Antibody design against a SnoaL-like domain-containing protein

The target is a SnoaL-like domain-containing protein from Gammaproteobacteria: MAFTEQEKLTIEIIDKQLDAYNNRDIEAFAATYHDDVEIHAFPGGLQYQGKDELIKRYGAKFSSLVYLNATSLNRIVNGSYLIDKERACSASETPENIETDVVVIASYQVEDGLIKRVCFMRD

The starting Fv, with heavy (HC) and light (LC) chains each numbered sequentially, is: VH: EVQLVQSGAEVKKPGSSVKVSCKASGGTFRKLDISWVRQAPGQGLEWMGGIIIIHDFTNYAQKFQGRVTITADESTSTAYMELSSLRSEDTAVYYCARPFQSEPFLDSWGQGTLVTVSS VL: NFMLTQPHSVSESPGKTVTISCTRSSGSISSNYLYWYQQRPGSAPTTVIYRGSNRPSGVPDRFSGSIDSSSNSASLTISGLKTEDEADYYCQSGESSSPNGVFGGGTKLTVL

Computed backbone of the complex, before any changes:
């Protein structure tokens, strides 16, 4: 089935966010988020809110790594919602020595062309 | 570093299947990703699919969905690609390759396996 | 779904510089998922550029890669051409939302 125009915009902003993540580009990354973004976990509920806290946390992560790559293995899109089965690999010392290789579920809600809510589900 | 050695050339009839092996050495097999790429005579490269062994995840190009099966056997450090319902257009050199880290680009390549499909 | 378009062939004299283009048909091109391969006759491909501009160990610094967002294209530039550079060159791109790798059609480089 073809994606709706709304869904194409949802996909576009999530892909822009992932590209910024993989470049460890904190400015481009934060620009894809709403100022009042909520970061949730399931289980666990709301973890933090606000772009300032997002920048602090992801900025620290990006600066601590020499390699970071996230890939969507499977994706569901419905209107303003997008869910990725996401593989994320990272290394802090050399790019050849991957220290973390995990799969998480990352769900997103897009509002007014920016990411408003994220929920992470980890096994 | 990681080295990939593939099974030998095969001649197949239309409608049959082929299973190409790719034995890995020089690394921890469970941590490898393996991709399969083919190249018809005089043609370009075509990605067929891949496996992320540690996560038991396979992904196939839409063109091959339903005809290709990619598996891995940790006990022998060997990945396999099986292509069914062979046609003459499937005549190609089949490569296994290891992506660099989790990147889709292919860092180490097997020597290639020629599969000829003729009646 | 997208395609990568490369010129079918390019040629240039030893010692000169050649540029091979790779244009993406839809969606924005990104260095994160942009790779270049060299394939000599009878051999498996080898990687010459990854993540748009980085060289694997052993690849001479006369090989360089770049991205041009305005034309939605990548370029492989080979300076100081040598006869051993005569080969087929492929770009490959994917995206963070698709694990499928898409290859360009390939470019035959002739060094005259």
């Amino acid at each position: 089935m073809a994606f709706t125009e709304q869904e194409k915009l949802t996909i576009e902003i999530i892909d822009k966010q992932l590209d910024a993540y993989n470049n460890r580009d904190i400015e481009a990354f934060a620009a894809t988020y709403h100022d009042d973004v909520e970061i949730h976990a399931f289980p666990g509920g709301l973890q933090y809110q606000g772009k300032d806290e997002l920048i602090k946390r992801y900025g620290a992560k990006f600066s601590s790594l020499v390699y970071l790559n996230a890939t969507s293995l499977n994706r569901i899109v419905n209107g303003s919602y997008l869910i990725d089965k996401e593989r994320a690999c990272s290394a802090s010392e050399t790019p050849e020595n991957i220290e973390t290789d995990v799969v998480v579920i990352a769900s997103y809600q897009v509002e007014d062309g920016l990411i408003k809510r994220v929920c992470f589900m980890r096994d | 570093e990681v080295q990939l050695v593939q099974s030998g050339a095969e001649v197949k009839k239309p409608g049959s299947s082929v299973k190409v092996s790719c034995k890995a050495s020089g690394g921890t097999f469970r941590k490898l990703d393996i991709s399969w790429v083919r190249q018809a005579p005089g043609q370009g490269l075509e990605w067929m699919g891949g496996i992320i062994i540690i996560h038991d995840f396979t992904n196939y190009a839409q063109k091959f969905q339903g005809r290709v099966t990619i598996t891995a056997d940790e006990s022998t450090s060997t990945a396999y690609m099986e292509l069914s319902s062979l046609r003459s257009e499937d005549t190609a050199v089949y490569y296994c390759a290891r992506p660099f880290q989790s990147e889709p680009f292919l860092d180490s390549w097997g020597q290639g396996t020629l599969v000829t499909v003729s009646s | 779904n997208f395609m990568l378009t490369q010129p079918h062939s390019v040629s240039e004299s030893p010692g000169k510089t050649v540029t091979i283009s790779c244009t993406r048909s839809s969606g924005s091109i990104s260095s994160n998922y942009l790779y270049w391969y060299q394939q000599r006759p009878g051999s498996a491909p080898t990687t010459v550029i990854y993540r748009g501009s980085n060289r694997p160990s052993g690849v001479p610094d006369r090989f360089s890669g770049s991205i041009d967002s305005s034309s939605n294209s990548a370029s492989l530039t080979i300076s100081g051409l040598k006869t051993e550079d005569e080969a087929d060159y492929y770009c490959q791109s994917g995206e963070s939302s698709s694990p499928n790798g898409v290859f360009g059609g390939g470019t035959k480089l002739t060094v005259l």

All structures and effects described here are predictions, and none has been measured.

What happens when HC Ile52 to Gln is combined with LC Asn32 to Ser? The isoleucine rests against target Leu73 and Arg87, and the asparagine hydrogen-bonds to the backbone of target Asp19.

The variant ranks far lower, so the starting design remains the incumbent. Gln52 hydrogen-bonds to Arg87 but loses Leu73, while Ser32 bonds to target Asp19 and Asn23. Lost hydrophobic packing may be responsible, although neither edit is tested alone.

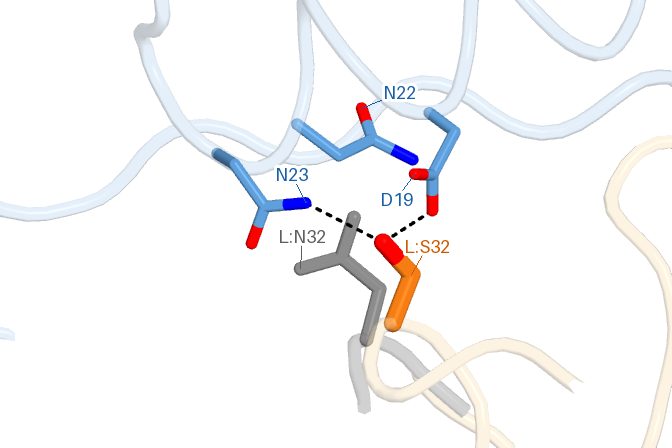
LC Asn32 to Ser, with the old side chain gray, the new one orange, and target Asp19, Asn22 and Asn23 blue. The close-ups each come from a single predicted structure, whose polar contacts are dashed; a bond that most other predictions lack is treated as absent in the text.

How does HC His55 to Ile fare? The histidine hydrogen-bonds to target Asp101 and lies against Asp101, Val102 and Val103.

The edit is expected to reduce affinity greatly and is dropped. No reliable binding pose emerges, so new contacts cannot be described. Histidine probably suits this strand because it can both pack and hydrogen-bond, whereas an isoleucine side chain can only pack.

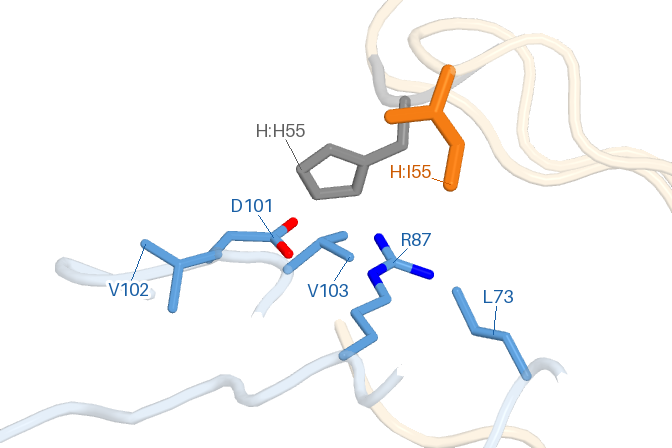
HC His55 to Ile, with target Leu73, Arg87 and Asp101 through Val103.

HC Phe57 leans on target Leu73. What does Phe57 to Leu do?

This variant is predicted to bind more weakly and is set aside. Leu57 meets target Lys85 instead, and LC Asn32 and Arg51 lose bonds to the target backbone. The aromatic ring may cover Leu73 better than the smaller leucine can.

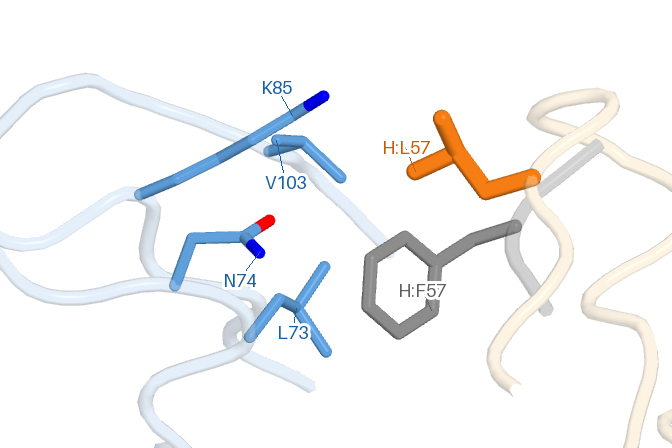
HC Phe57 to Leu, near target Leu73, Lys85 and Val103.

What follows from pairing LC Ser96 to Thr with LC Ser97 to Ile? Ser96 shares a backbone hydrogen bond with target Ser72, and Ser97 touches target Arg75.

The pair is predicted to be neutral and is not kept. Thr96 trades the Ser72 bond for one to target Asp15 and contact with Leu18, while Ile97 stays against Arg75. Gains and losses may roughly cancel.

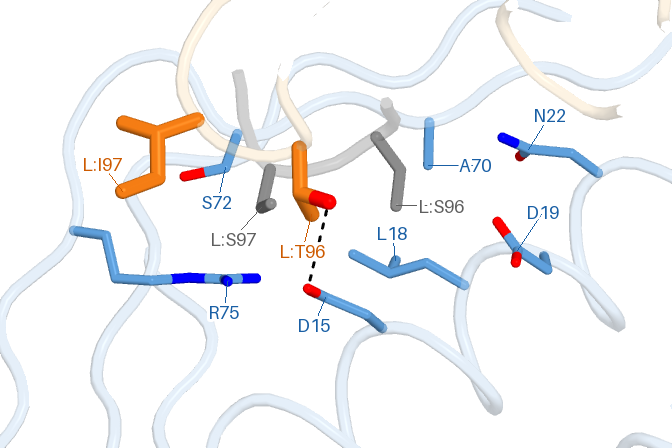
LC Ser96 to Thr and Ser97 to Ile, near target Asp15, Leu18, Ser72 and Arg75.

HC Ile54 only grazes target Asp101. How does Ile54 to Lys compare?

The edit is expected to enhance affinity and joins the incumbent. Lys54 hydrogen-bonds to the backbone of Asp101. A flexible, positively charged side chain plausibly suits this acidic neighbor better than a hydrocarbon does.

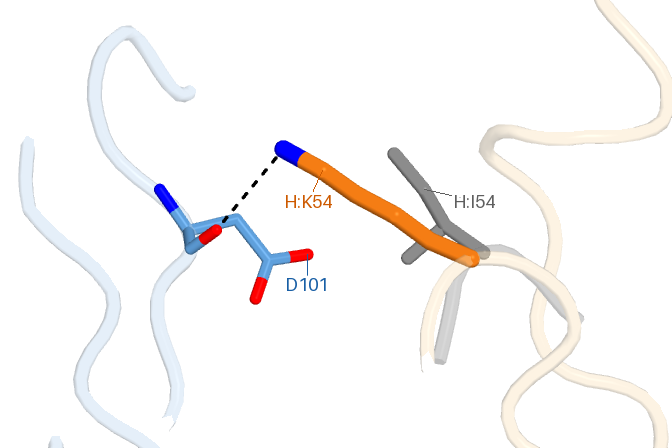
HC Ile54 to Lys, beside target Asp101.

What is the effect of HC Ser102 to Lys? The serine hydrogen-bonds to target Tyr67 and touches Cys89.

The variant ranks about level with the incumbent, and serine stays. Lys102 lies against target Cys89 and Ile98 but brings its charge near Arg87. Repulsion and the lost side-chain bond may offset the added packing.

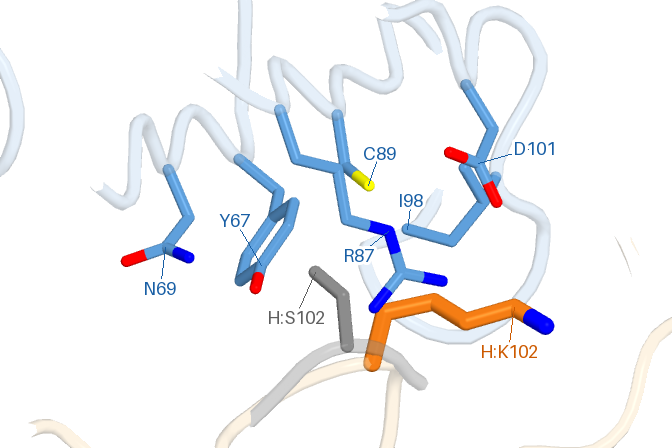
HC Ser102 to Lys, among target Tyr67, Arg87, Cys89 and Ile98.

What if HC Phe100 to Asn accompanies HC Gln101 to Ile? Phe100 touches target Glu96, while Gln101 contacts target Tyr67, Glu96 and Ile98 and bonds to the Pro95 backbone.

Predicted affinity is essentially unchanged, and neither edit is retained. Asn100 has no lasting contact, Ile101 merely brushes Tyr67, and HC Ser102 and Glu103 lose their bonds to Tyr67. The contacts do not explain why these losses cost so little.

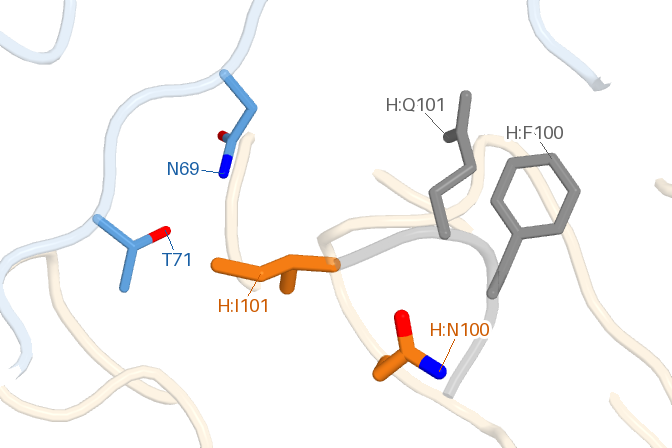
HC Phe100 to Asn and Gln101 to Ile, with target Asn69 and Thr71 and the old binder overlaid on the new pose.

LC Asn32 now makes only faint contact with target Asp19, Asn22 and Asn23. What comes of Asn32 to Arg?

The edit is favored by the calculation and is carried forward with HC Lys54. Arg32 hydrogen-bonds to target Asn69 and the backbones of Asn22 and Leu68, resting against both asparagines. LC Tyr33 also gains a bond to Asn69, and LC Pro99 meets target Leu73. Arginine's reach and hydrogen-bond donors likely suit this polar patch.

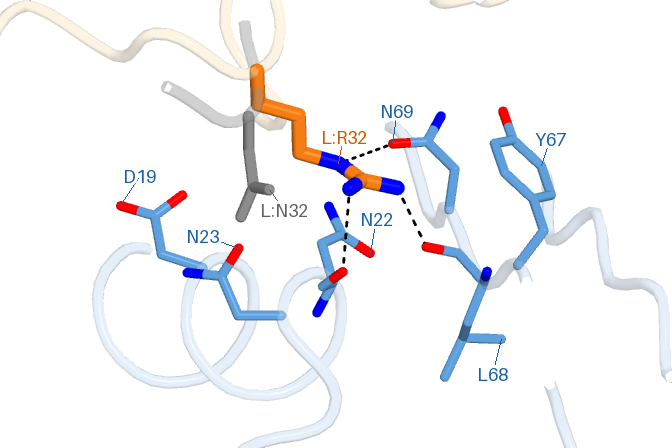
LC Asn32 to Arg, near target Asp19, Asn22, Leu68 and Asn69.

In this incumbent, HC Phe100 has no consistent target contact. How does Phe100 to Leu turn out?

It is predicted to be neutral, so phenylalanine remains. Leu100 likewise finds no steady partner, suggesting that this side chain contributes little in the current pose.

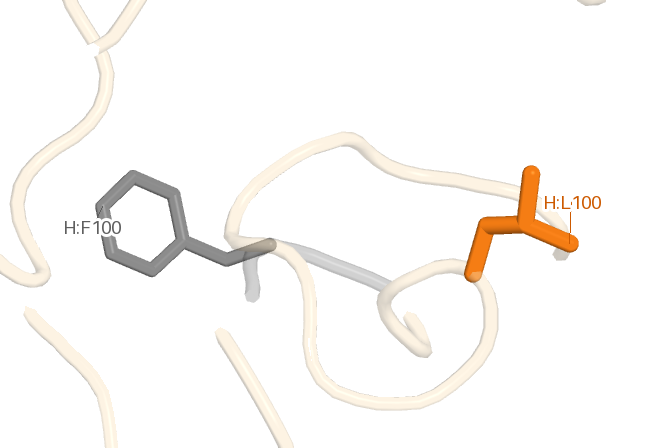
HC Phe100 to Leu, with the old binder overlaid on the new pose and no target residue near enough to draw.

What does LC Ser30 to Asn do, given that the serine makes no sustained contact with the target?

The calculation shows no real preference, and the incumbent stands. Asn30 just skims target Asp19, probably too lightly to matter.

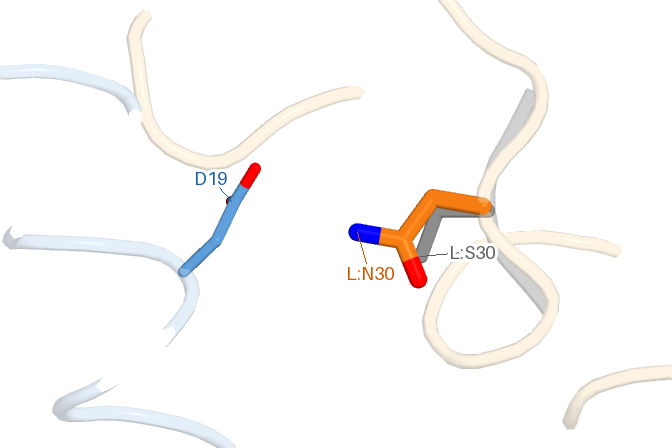
LC Ser30 to Asn, beside target Asp19.

LC Ser97 lightly touches target Asp15, Ser72 and Arg75. What results from Ser97 to Trp?

The edit is predicted to be deleterious and is discarded. Trp97 lies against Asp15, hydrogen-bonds to it, and forms a backbone bond with Ser72 as LC Ser96 loses its own. Fitting the bulky ring may shift the loop at a cost that the new contacts cannot repay.

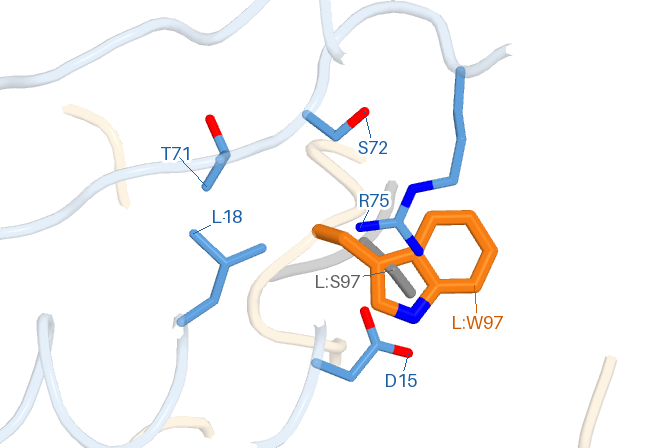
LC Ser97 to Trp, near target Asp15, Ser72 and Arg75.

Starting from those same light contacts, how does LC Ser97 to Gln fare?

It ranks lower than the incumbent and is left behind. Gln97 settles against target Arg75, but LC Arg32 and Tyr33 lose bonds to target Asn22, and Arg32 also loses its bond to Leu68. As with tryptophan, the cost may lie in disturbed neighbors. Size alone is a doubtful explanation, since isoleucine is tolerated alongside LC Thr96.

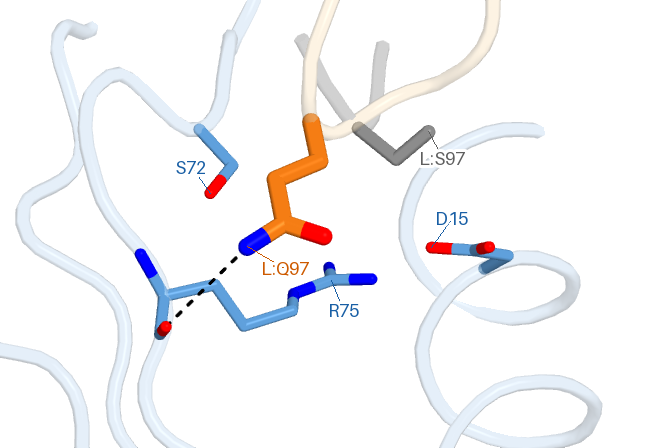
LC Ser97 to Gln, with target Asp15, Ser72 and Arg75.

What do HC Gln101 to Tyr and HC Phe105 to Tyr do together? Gln101 now only grazes target Tyr67, and Phe105 has no stable target contact.

The variant is predicted to bind more tightly and becomes the incumbent. Tyr101 rests on target Cys89 and Ile98 and bonds through its backbone to Arg87, while Tyr105 remains unengaged. HC Phe100 gains contact with target Tyr67 and Ile98, although LC Arg32 loses its bonds to the Asn22 and Leu68 backbones. Better aromatic packing is a plausible cause, but the credit cannot be divided between the edits.

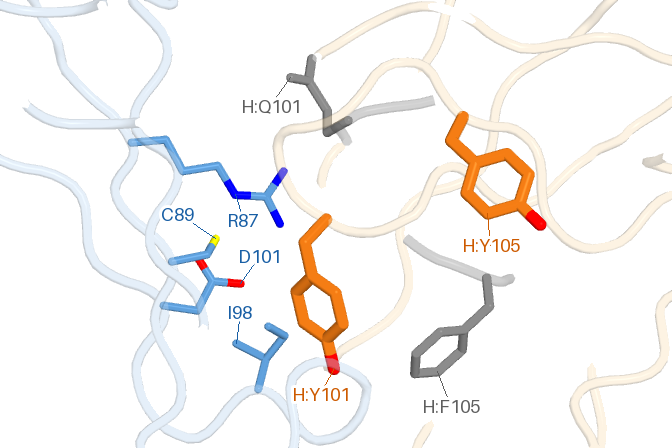
HC Gln101 to Tyr and Phe105 to Tyr, with target Arg87, Cys89 and Ile98 and the old binder overlaid on the new pose.

LC Arg51 has only glancing contact with target Tyr67. What is the effect of Arg51 to Leu?

The edit is disfavored by the calculation, so arginine stays. Leu51 makes no lasting target contact, and HC Phe100 comes away from target Tyr67, Glu96 and Ile98. Arg51 may help indirectly by positioning that HC loop.

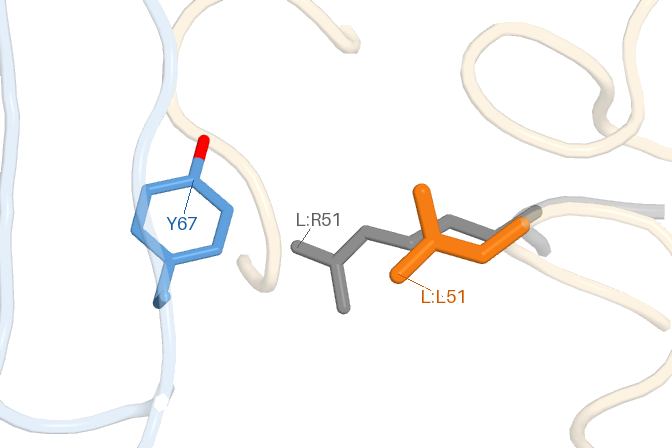
LC Arg51 to Leu, near target Tyr67.

The best design overall carries HC Ile54 to Lys, Gln101 to Tyr and Phe105 to Tyr, plus LC Asn32 to Arg. It ranks far higher than the start, and its interface is confidently predicted.

Its sequence is: VH: EVQLVQSGAEVKKPGSSVKVSCKASGGTFRKLDISWVRQAPGQGLEWMGGIIIKHDFTNYAQKFQGRVTITADESTSTAYMELSSLRSEDTAVYYCARPFYSEPYLDSWGQGTLVTVSS VL: NFMLTQPHSVSESPGKTVTISCTRSSGSISSRYLYWYQQRPGSAPTTVIYRGSNRPSGVPDRFSGSIDSSSNSASLTISGLKTEDEADYYCQSGESSSPNGVFGGGTKLTVL

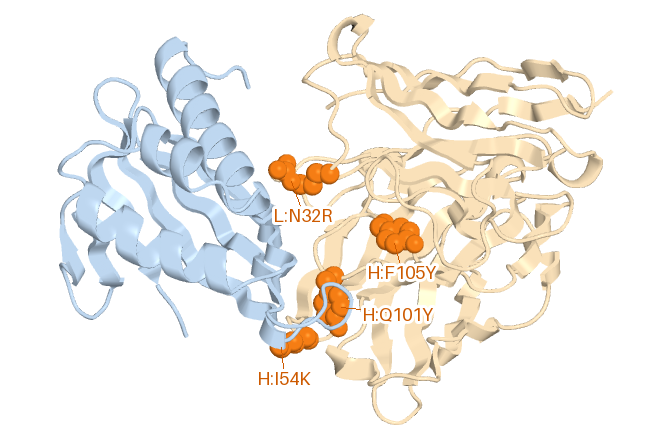
The whole final complex, with the target pale blue, the binder pale orange and the edited side chains as orange spheres.

What, then, does this target want from a binder? The predictions favor hydrophobic cover for target Leu73, supplied by HC Phe57 and Ile52, with HC Asp33 forming a salt bridge to nearby Arg87. At target Asp101 they favor the hydrogen-bonding HC His55 and Lys54. At LC position 32 they prefer a long, positive donor: in the final model, arginine forms a salt bridge with target Asp19 and bonds to Asn23. HC Tyr101 appears to suit target Cys89 and Ile98, though it is tested only with Tyr105.

The predictions argue against isoleucine at HC 55, leucine at HC 57, tryptophan or glutamine at LC 97, and HC Gln52 combined with LC Ser32. They also favor keeping LC Arg51 over leucine, a reminder that a residue with little direct contact is not necessarily free to change.